A binder for this site on endoribonuclease YbeY from Spirochaetales has to deal with mixed chemistry. The target offers aromatic and aliphatic side chains spread over a helix and neighboring strands, an open strand edge, and charges of both signs close by. Covering the greasy parts risks burying polar groups without partners.

The target sequence: MNSVEISVQGVDPPDWMGKAESFAGAVLSELGKEGWELSILLCGDSFIRSLNAQYRGKDAPTDVLSFEQGQWYVSEEGDRRFLAGDVVISLETLGRTCADLGIHEDEELKRLILHGILHLSGFDHDESDPRGEMLEYQESLLKKFSEVHLL

The starting minibinder, 92 residues long: MSEEEEYQAFPLGHPKLRKIAEILKEQFKDELDLSVEDYVIAIVKEDGKYRVTIQAGDEKKEKVFTEEELSELLEKHGLSLKDLVPVKVRDR

In silico complex, binder last:
């Protein structure tokens, strides 16, 4: 059983948080993951800019950051759990990017969540796969979930 | 900062990490207004020491702890250095 927690920082909780949580859980199941502990944080530009500056040395907002921990441990109940990490999404950058590029926010939100999960699962598209087998897989998953609407 | 270990200790993620963030935030109570809710804490291990930085708004402060100092602080709250889980941070 996987655990997905969605929370907010510096923004009002959206009414779609439950749908996003369910979507992330479905993605983990599709990937065959078990025992994952995943956190998704929804925030604004100010908070993600601070994270980006502190952890990546870039004083600028971004649409998504993934904080990969990737560590197995045994819980107090004796279950094997995977501390996957956090996916942090700026709703302000998401909205701005979608407006600037003329793309749908629902699809892009799903894409950012998928992208974060794939990174936390060990995929990498810029060191070992520059032409993006990860990105191809991401897009095939996004297509599989095209009937799921979060917004 | 590629190759450096960077530990996550801020109000995101696993509850244990959130507890560590609160413990570390208290170490800055004489230097910062701790009523600020939007803060970011990071821990970088280098040369056998831990550099803890906190950013709250436009204020940024840091303190350096020896391994023994940080271990003792965490142990007072039932935690240990093993609870500091390394993190790798990526954008797209």
């Amino acid at each position: 059983m996987n655990s997905v927690e969605i929370s907010v920082q510096g923004v009002d909780p959206p009414d779609w948080m439950g749908k996003a949580e369910s979507f992330a859980g479905a993605v983990l199941s599709e990937l065959g993951k078990e025992g994952w502990e995943l956190s998704i944080l929804l925030c604004g530009d100010s908070f993600i800019r601070s994270l980006n500056a502190q952890y990546r040395g870039k004083d600028a907002p971004t649409d998504v950051l993934s904080f990969e921990q990737g560590q197995w441990y045994v819980s107090e109940e004796g279950d094997r759990r995977f501390l996957a990490g956090d996916v942090v999404i700026s709703l302000e950058t998401l909205g701005r990017t979608c407006a600037d590029l003329g793309i749908h926010e629902d699809e892009e939100l799903k894409r950012l969540i998928l992208h974060g999960i794939l990174h936390l699962s060990g995929f990498d598209h810029d060191e070992s796969d520059p032409r993006g087998e990860m990105l191809e897989y991401q897009e095939s998953l996004l297509k599989k979930f095209s009937e799921v609407h979060l917004l | 900062m590629s190759e450096e270990e960077e530990y996550q200790a801020f109000p995101l993620g696993h509850p244990k990490l959130r507890k560590i963030a609160e413990i570390l935030k208290e170490q800055f109570k004489d230097e910062l207004d701790l009523s600020v809710e939007d803060y970011v804490i990071a821990i970088v291990k280098e040369d056998g020491k831990y550099r803890v930085t906190i950013q709250a708004g436009d204020e940024k402060k840091e303190k350096v702890f020896t391994e023994e100092e940080l271990s003792e602080l965490l142990e007072k709250h039932g935690l240990s250095l093993k609870d500091l889980v390394p993190v790798k941070v990526r954008d797209r």

All structures and binding outcomes here are computed rather than measured. Each variant is built on the best design so far and compared with it, and swaps are always in the binder.

The first variant combines Phe10 to Leu with Arg90 to Ser, and in silico it looks like a wash. Loop residue Phe10 rests against target Leu51 and Phe67, whereas Leu only grazes Leu51 and Asp86. Ser90 gives up the salt bridge to target Glu68 but keeps the backbone pairing with Ser66 and the contact with His119, which may matter more. Neither swap is kept.

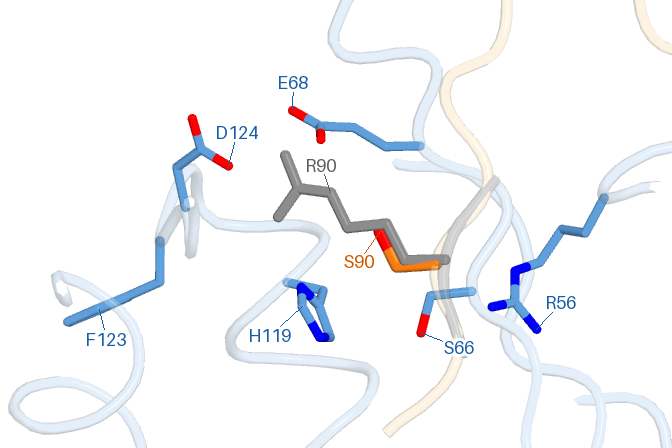
Arg90 to Ser near target Ser66, Glu68 and His119, with the old side chain gray, the new one orange and target residues blue. These views use one predicted model apiece and draw its polar contacts as dashes; only those that persist from model to model count as bonds in the text.

The variant with Glu6 to Ile and Val40 to Ile behaves in the model like the starting design. Either residue at position 6 lies against target Tyr55. Ile40, on a binder strand, still covers Phe47, Ser50 and Leu51 of the target helix but loses Gln54, and binder Phe10 slips off target Phe67. The extra carbon buys no new partner, and both swaps are dropped.

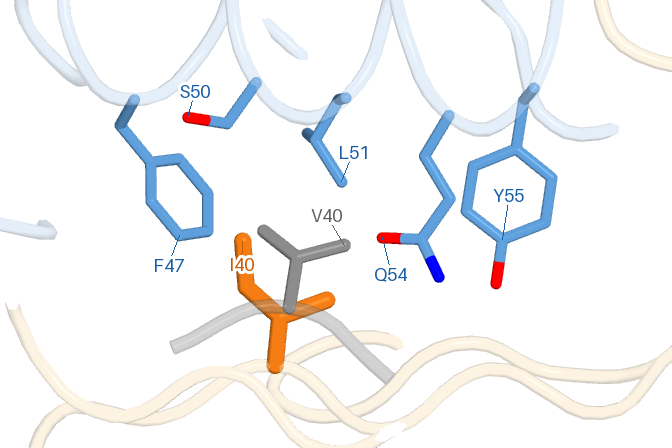
Val40 to Ile beside target Phe47, Ser50, Leu51 and Gln54.

Swap Asp91 to Leu, and predicted recognition of the target deteriorates sharply. Asp91, in the binder's tail, forms a salt bridge with target Arg56. Leu still touches that arginine and makes a backbone hydrogen bond to target His119, but it cannot balance the charge. The lost pairing is the likely cause, so Asp stays.

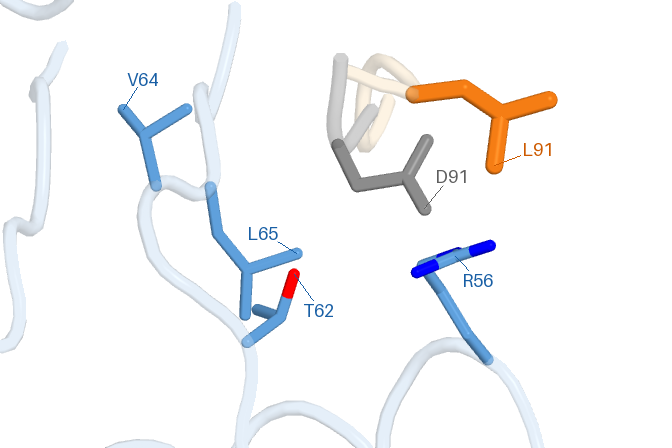
Asp91 to Leu among target Arg56, Thr62, Val64 and Leu65.

With Glu6 to Gln and Leu12 to Phe, predicted binding is enhanced. Gln6 hydrogen bonds to the backbone of target Tyr55, plausibly because an amide can donate where a carboxylate cannot. Leu12 reaches target Leu41 and Phe47, and the larger ring extends to Asp86 and Val88 as well. Binder Gln8 also gains a hydrogen bond to target Gln69, and binder Val87 meets Tyr55. This variant cannot divide the credit, and both swaps go into the new best design so far.

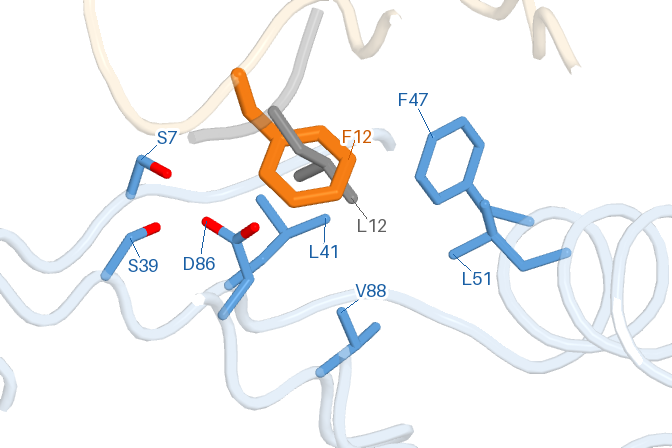
Leu12 to Phe among target Leu41, Phe47, Asp86 and Val88.

For Pro86 to Ser, the computed verdict is neutral. Both residues merely brush target Glu68, Gln69 and Gln71, so this loop position seems peripheral. A few contacts appear elsewhere, including a hydrogen bond from binder Gln55 to target Gln54, without changing the result. Pro is retained.

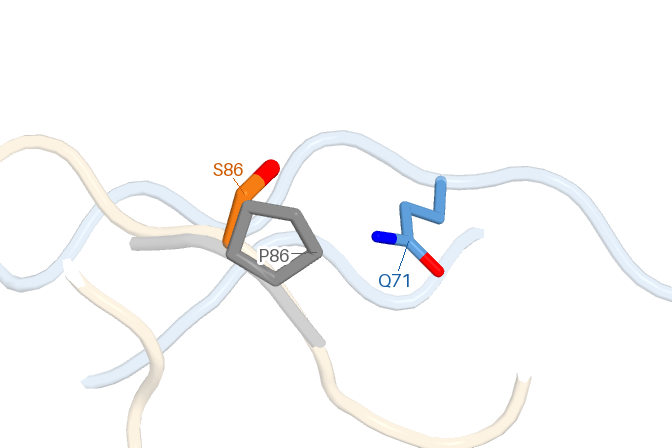
Pro86 to Ser near target Gln71.

Checked in silico, Arg92 to Trp comes out about even. The terminal Arg forms salt bridges with target Asp63 and Glu108. Trp gives these up, lies against target Arg111, Leu112, His115, His125 and Gln138, and makes a backbone hydrogen bond to His125. Broad surface contact apparently makes up for the charge pairs, but no more, so Arg stays.

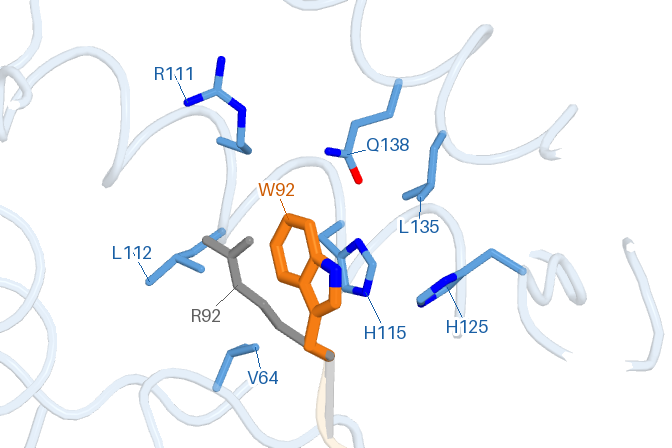
Arg92 to Trp among target Arg111, Leu112, His115, His125 and Gln138.

The variant carrying Ala9 to Phe and Thr53 to Gln is predicted to be a compromised binder. Phe9 only skims target Tyr55, as Ala did, while Gln53 turns a contact with target Gln54 into a hydrogen bond. Meanwhile binder Gln6 loses its hydrogen bond to target Tyr55, and binder Gln8 loses those to target Gln69 and Asp86. The bulky ring may unsettle this loop, though neither swap is tested alone. Both are discarded.

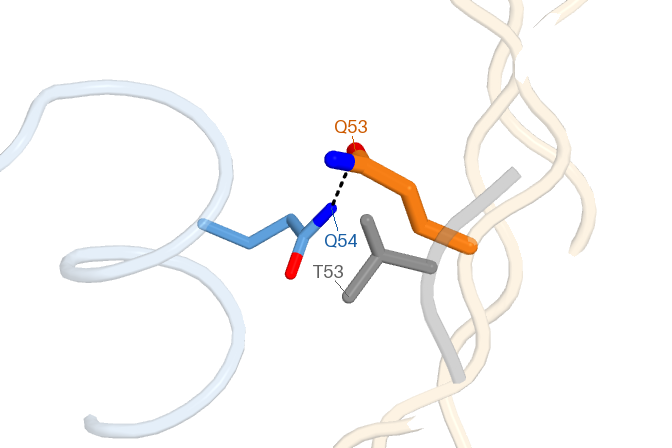
Thr53 to Gln beside target Gln54.

Change Phe10 to Met, and recognition is expected to improve. Met keeps target Leu51 and Tyr55 while letting go of Phe67. Its neighbors gain: binder Gln8 meets target Phe67, Phe12 reaches target Leu51, and Val89 reaches target Leu65. Perhaps a long, flexible side chain lets them settle while still holding the helix, which the shorter, branched Leu hardly did. Met10 joins the best design so far.

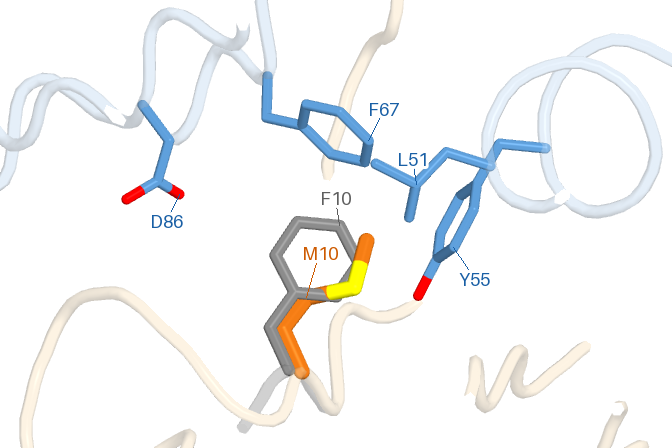
Phe10 to Met among target Leu51, Tyr55, Phe67 and Asp86.

With Val87 to Gln and Asp91 to Val, modelled binding is greatly diminished. Val87 sits against target Tyr55 and Phe67, and the polar Gln keeps only Tyr55. Val91 touches target Arg56, Thr62 and Leu65 but forms no salt bridge. Binder Arg92 also ends up near the like charge of target Arg111, and the Gln6 hydrogen bond goes. The earlier Leu91 result suggests that losing Asp could be enough, leaving the cost of Gln87 uncertain. Neither is kept.

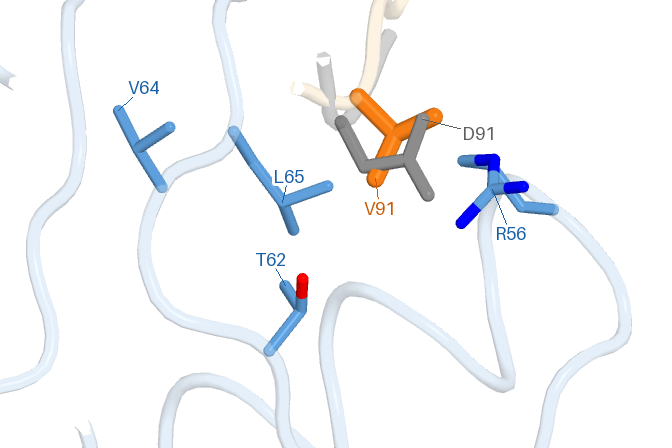
Asp91 to Val among target Arg56, Thr62, Val64 and Leu65.

Taking Phe12 back to Leu is computed to destabilize binding. The ring spans target Leu41, Phe47, Leu51, Asp86 and Val88, while Leu touches just Gln9 and Leu41. Binder Met10 also comes off target Tyr55. This lone swap shows that Phe12 contributes in its own right, probably by filling a hollow between the target's helix and sheet, and Phe stays.

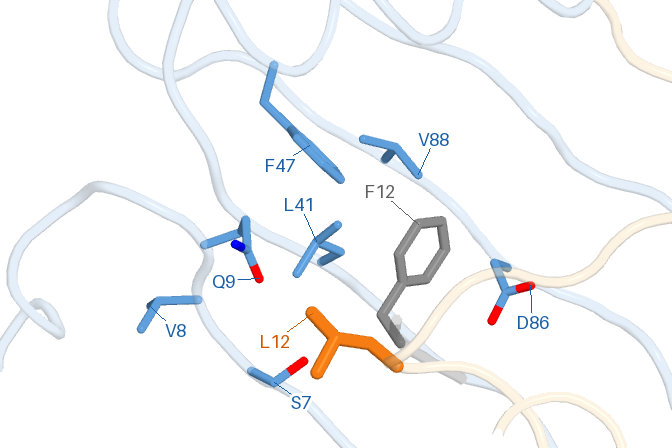
Phe12 to Leu among target Gln9, Leu41, Phe47, Asp86 and Val88.

His14 to Lys together with Val85 to Leu looks like an upgrade in silico. Lys keeps the contact with target Leu83 and adds a salt bridge to Asp86. Leu85 touches target Gln69, Gln71 and Leu83 more lightly than Val did. Binder Ala9 and Met10 gain backbone hydrogen bonds to target Tyr55, and Met10 reaches Phe47, although binder Gln8 and Val87 shed some contacts. The new charge pair is a plausible cause, but it is not isolated. Both swaps are carried forward.

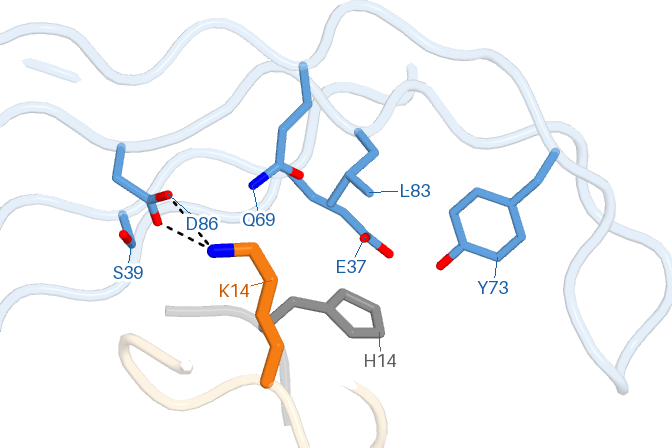
His14 to Lys near target Leu83 and Asp86.

The Lys88 to Arg variant behaves in the model as an equivalent of the best design so far. This strand residue pairs with target Glu68 backbone to backbone, which Arg does equally well. Binder Leu85 moves closer to target Gln69 to no clear effect, and Lys remains.

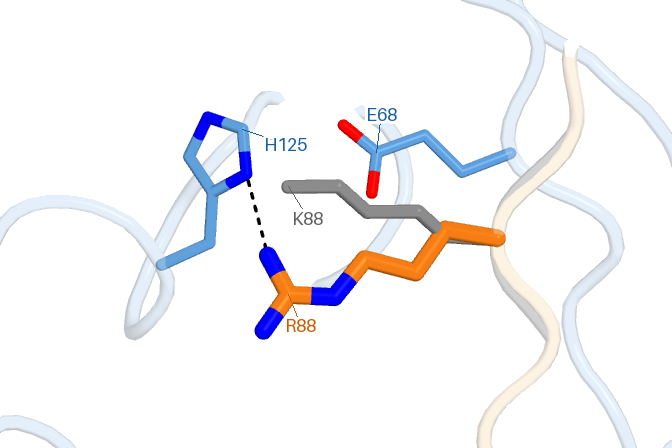
Lys88 to Arg near target Glu68 and His125.

Make Leu17 to Ile and Val40 to Arg, and predicted recognition falls steeply. Leu17, in a binder helix, hardly reaches target Gln69, and Ile makes no lasting contact. Arg40 keeps target Ser50 and Gln54 but abandons Phe47 and Leu51. Binder Thr53 and Gln55 lose their hydrogen bonds to target Gln54, and Met10 loses its bond to Tyr55. A long charged residue probably suits this greasy spot poorly, though Ile17 may share the blame. Both are dropped.

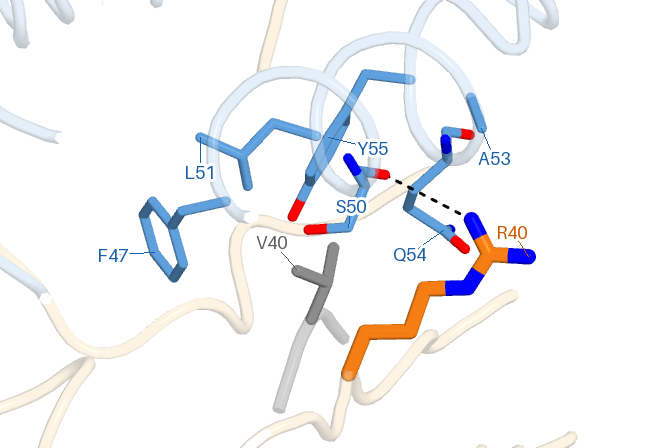
Val40 to Arg beside target Phe47, Ser50, Leu51 and Gln54.

With Lys88 to Gln, predicted binding is preserved. The backbone pairing with target Glu68 survives again, now without a positive charge. Together with the Arg variant, this suggests the main chain does the work here. The swap is not adopted.

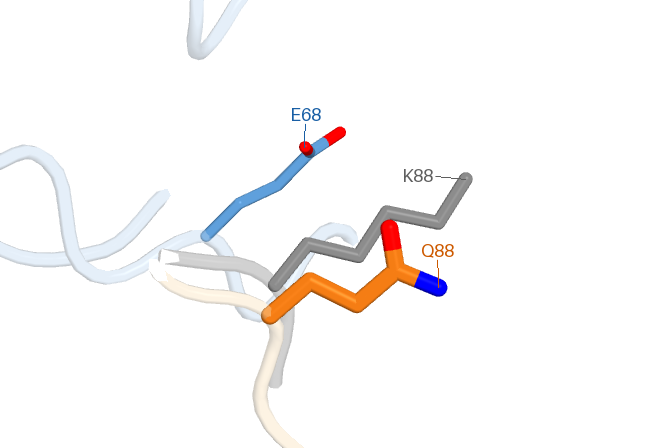
Lys88 to Gln beside target Glu68.

The computed verdict on Gln8 to Pro is strongly destabilizing. Gln8 by now only grazes target Tyr55, Phe67, Gln69 and Asp86, while Pro contacts Gln69 and makes a backbone hydrogen bond to Tyr55. However, binder Tyr7 and Ala9 take up new contacts, and Met10 loses target Phe47, Leu51 and its hydrogen bond to Tyr55. Proline's restricted backbone seems to reshape the loop and pull Met10 out of place. Gln stays.

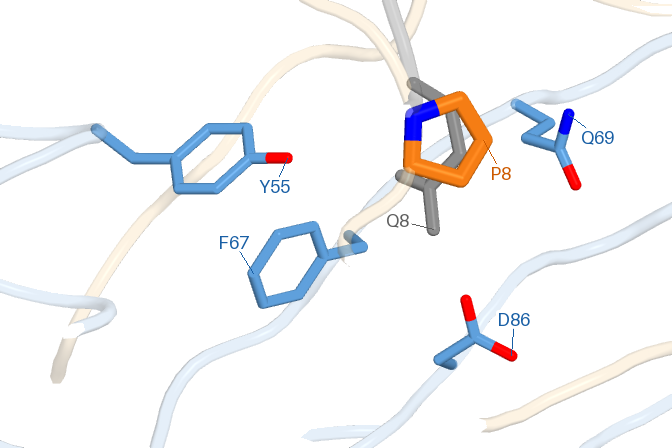
Gln8 to Pro among target Tyr55, Phe67, Gln69 and Asp86.

Checked in silico, Lys14 to Glu plus Pro86 to Val is a downgrade. Glu loses the salt bridge to target Asp86 and most of the contact with Leu83. Val86 stays at the fringe, as Pro and Ser did, while binder Val87 trades target Glu68 for Tyr55. Reversing the charge near an aspartate is the likelier cause, and neither swap is kept.

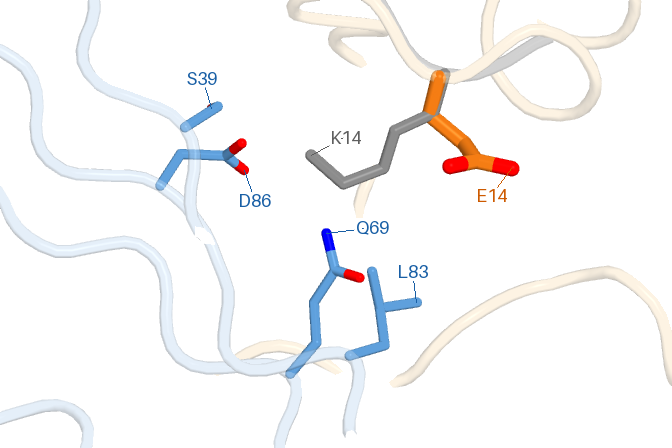
Lys14 to Glu near target Leu83 and Asp86.

The variant with Phe12 to Leu and Ala42 to Ile is modelled as a badly compromised binder. Leu12 holds target Leu41 and Asp86 but loses Phe47, Leu51, Phe67 and Val88, and binder Met10 detaches from Phe47 and Tyr55. Ile42 touches the same target Gln54 and Tyr55 as Ala. The drop is larger than with Leu12 alone, so Ile42 may crowd the helix, but the background has also changed. Both are discarded.

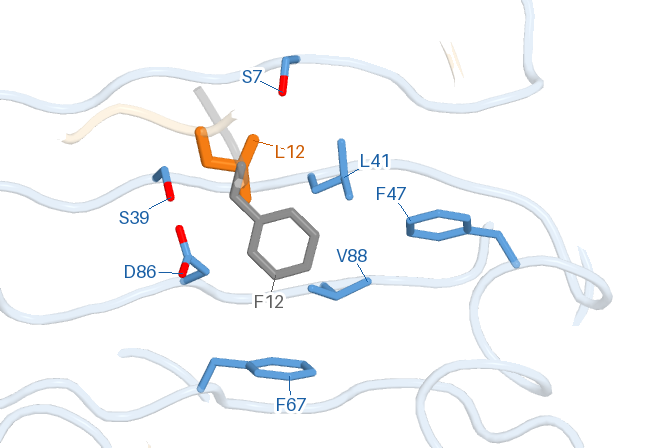
Phe12 to Leu among target Leu41, Phe47, Phe67, Asp86 and Val88.

The best design overall carries Glu6 to Gln, Phe10 to Met, Leu12 to Phe, His14 to Lys and Val85 to Leu. It is predicted to bind far better than the start, with a confidently modelled interface.

Its sequence: MSEEEQYQAMPFGKPKLRKIAEILKEQFKDELDLSVEDYVIAIVKEDGKYRVTIQAGDEKKEKVFTEEELSELLEKHGLSLKDLLPVKVRDR

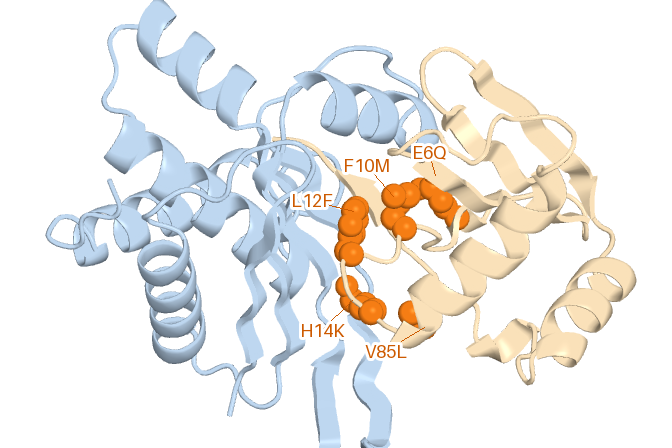
The whole final complex, with the target pale blue, the binder pale orange and side chains that differ from the start as orange spheres.

For this target, the predictions favor close nonpolar coverage of its Leu41, Phe47, Leu51, Tyr55 and Phe67. On the binder, that means an aromatic ring at 12, flexible Met at 10 and a compact hydrophobe at 40, with Val87 and Val89 covering the other side. Around this core they favor an acid at 91 for target Arg56 and, less certainly, a base at 14 for target Asp86. Hydrogen bonds to target Gln54 and Tyr55 complete the interface, along with backbone pairing from binder 88 and 90 to target Glu68 and Ser66. Binder positions 86, 88 and 92 tolerate the single swaps tried.

The predictions argue against replacing Asp91 with a hydrophobe, shrinking Phe12 or putting proline at 8. Variants with Arg40, Glu14, Gln87, or added bulk at 9 or 42 also fare worse in the model, but each carries a second swap, so those warnings are less firm.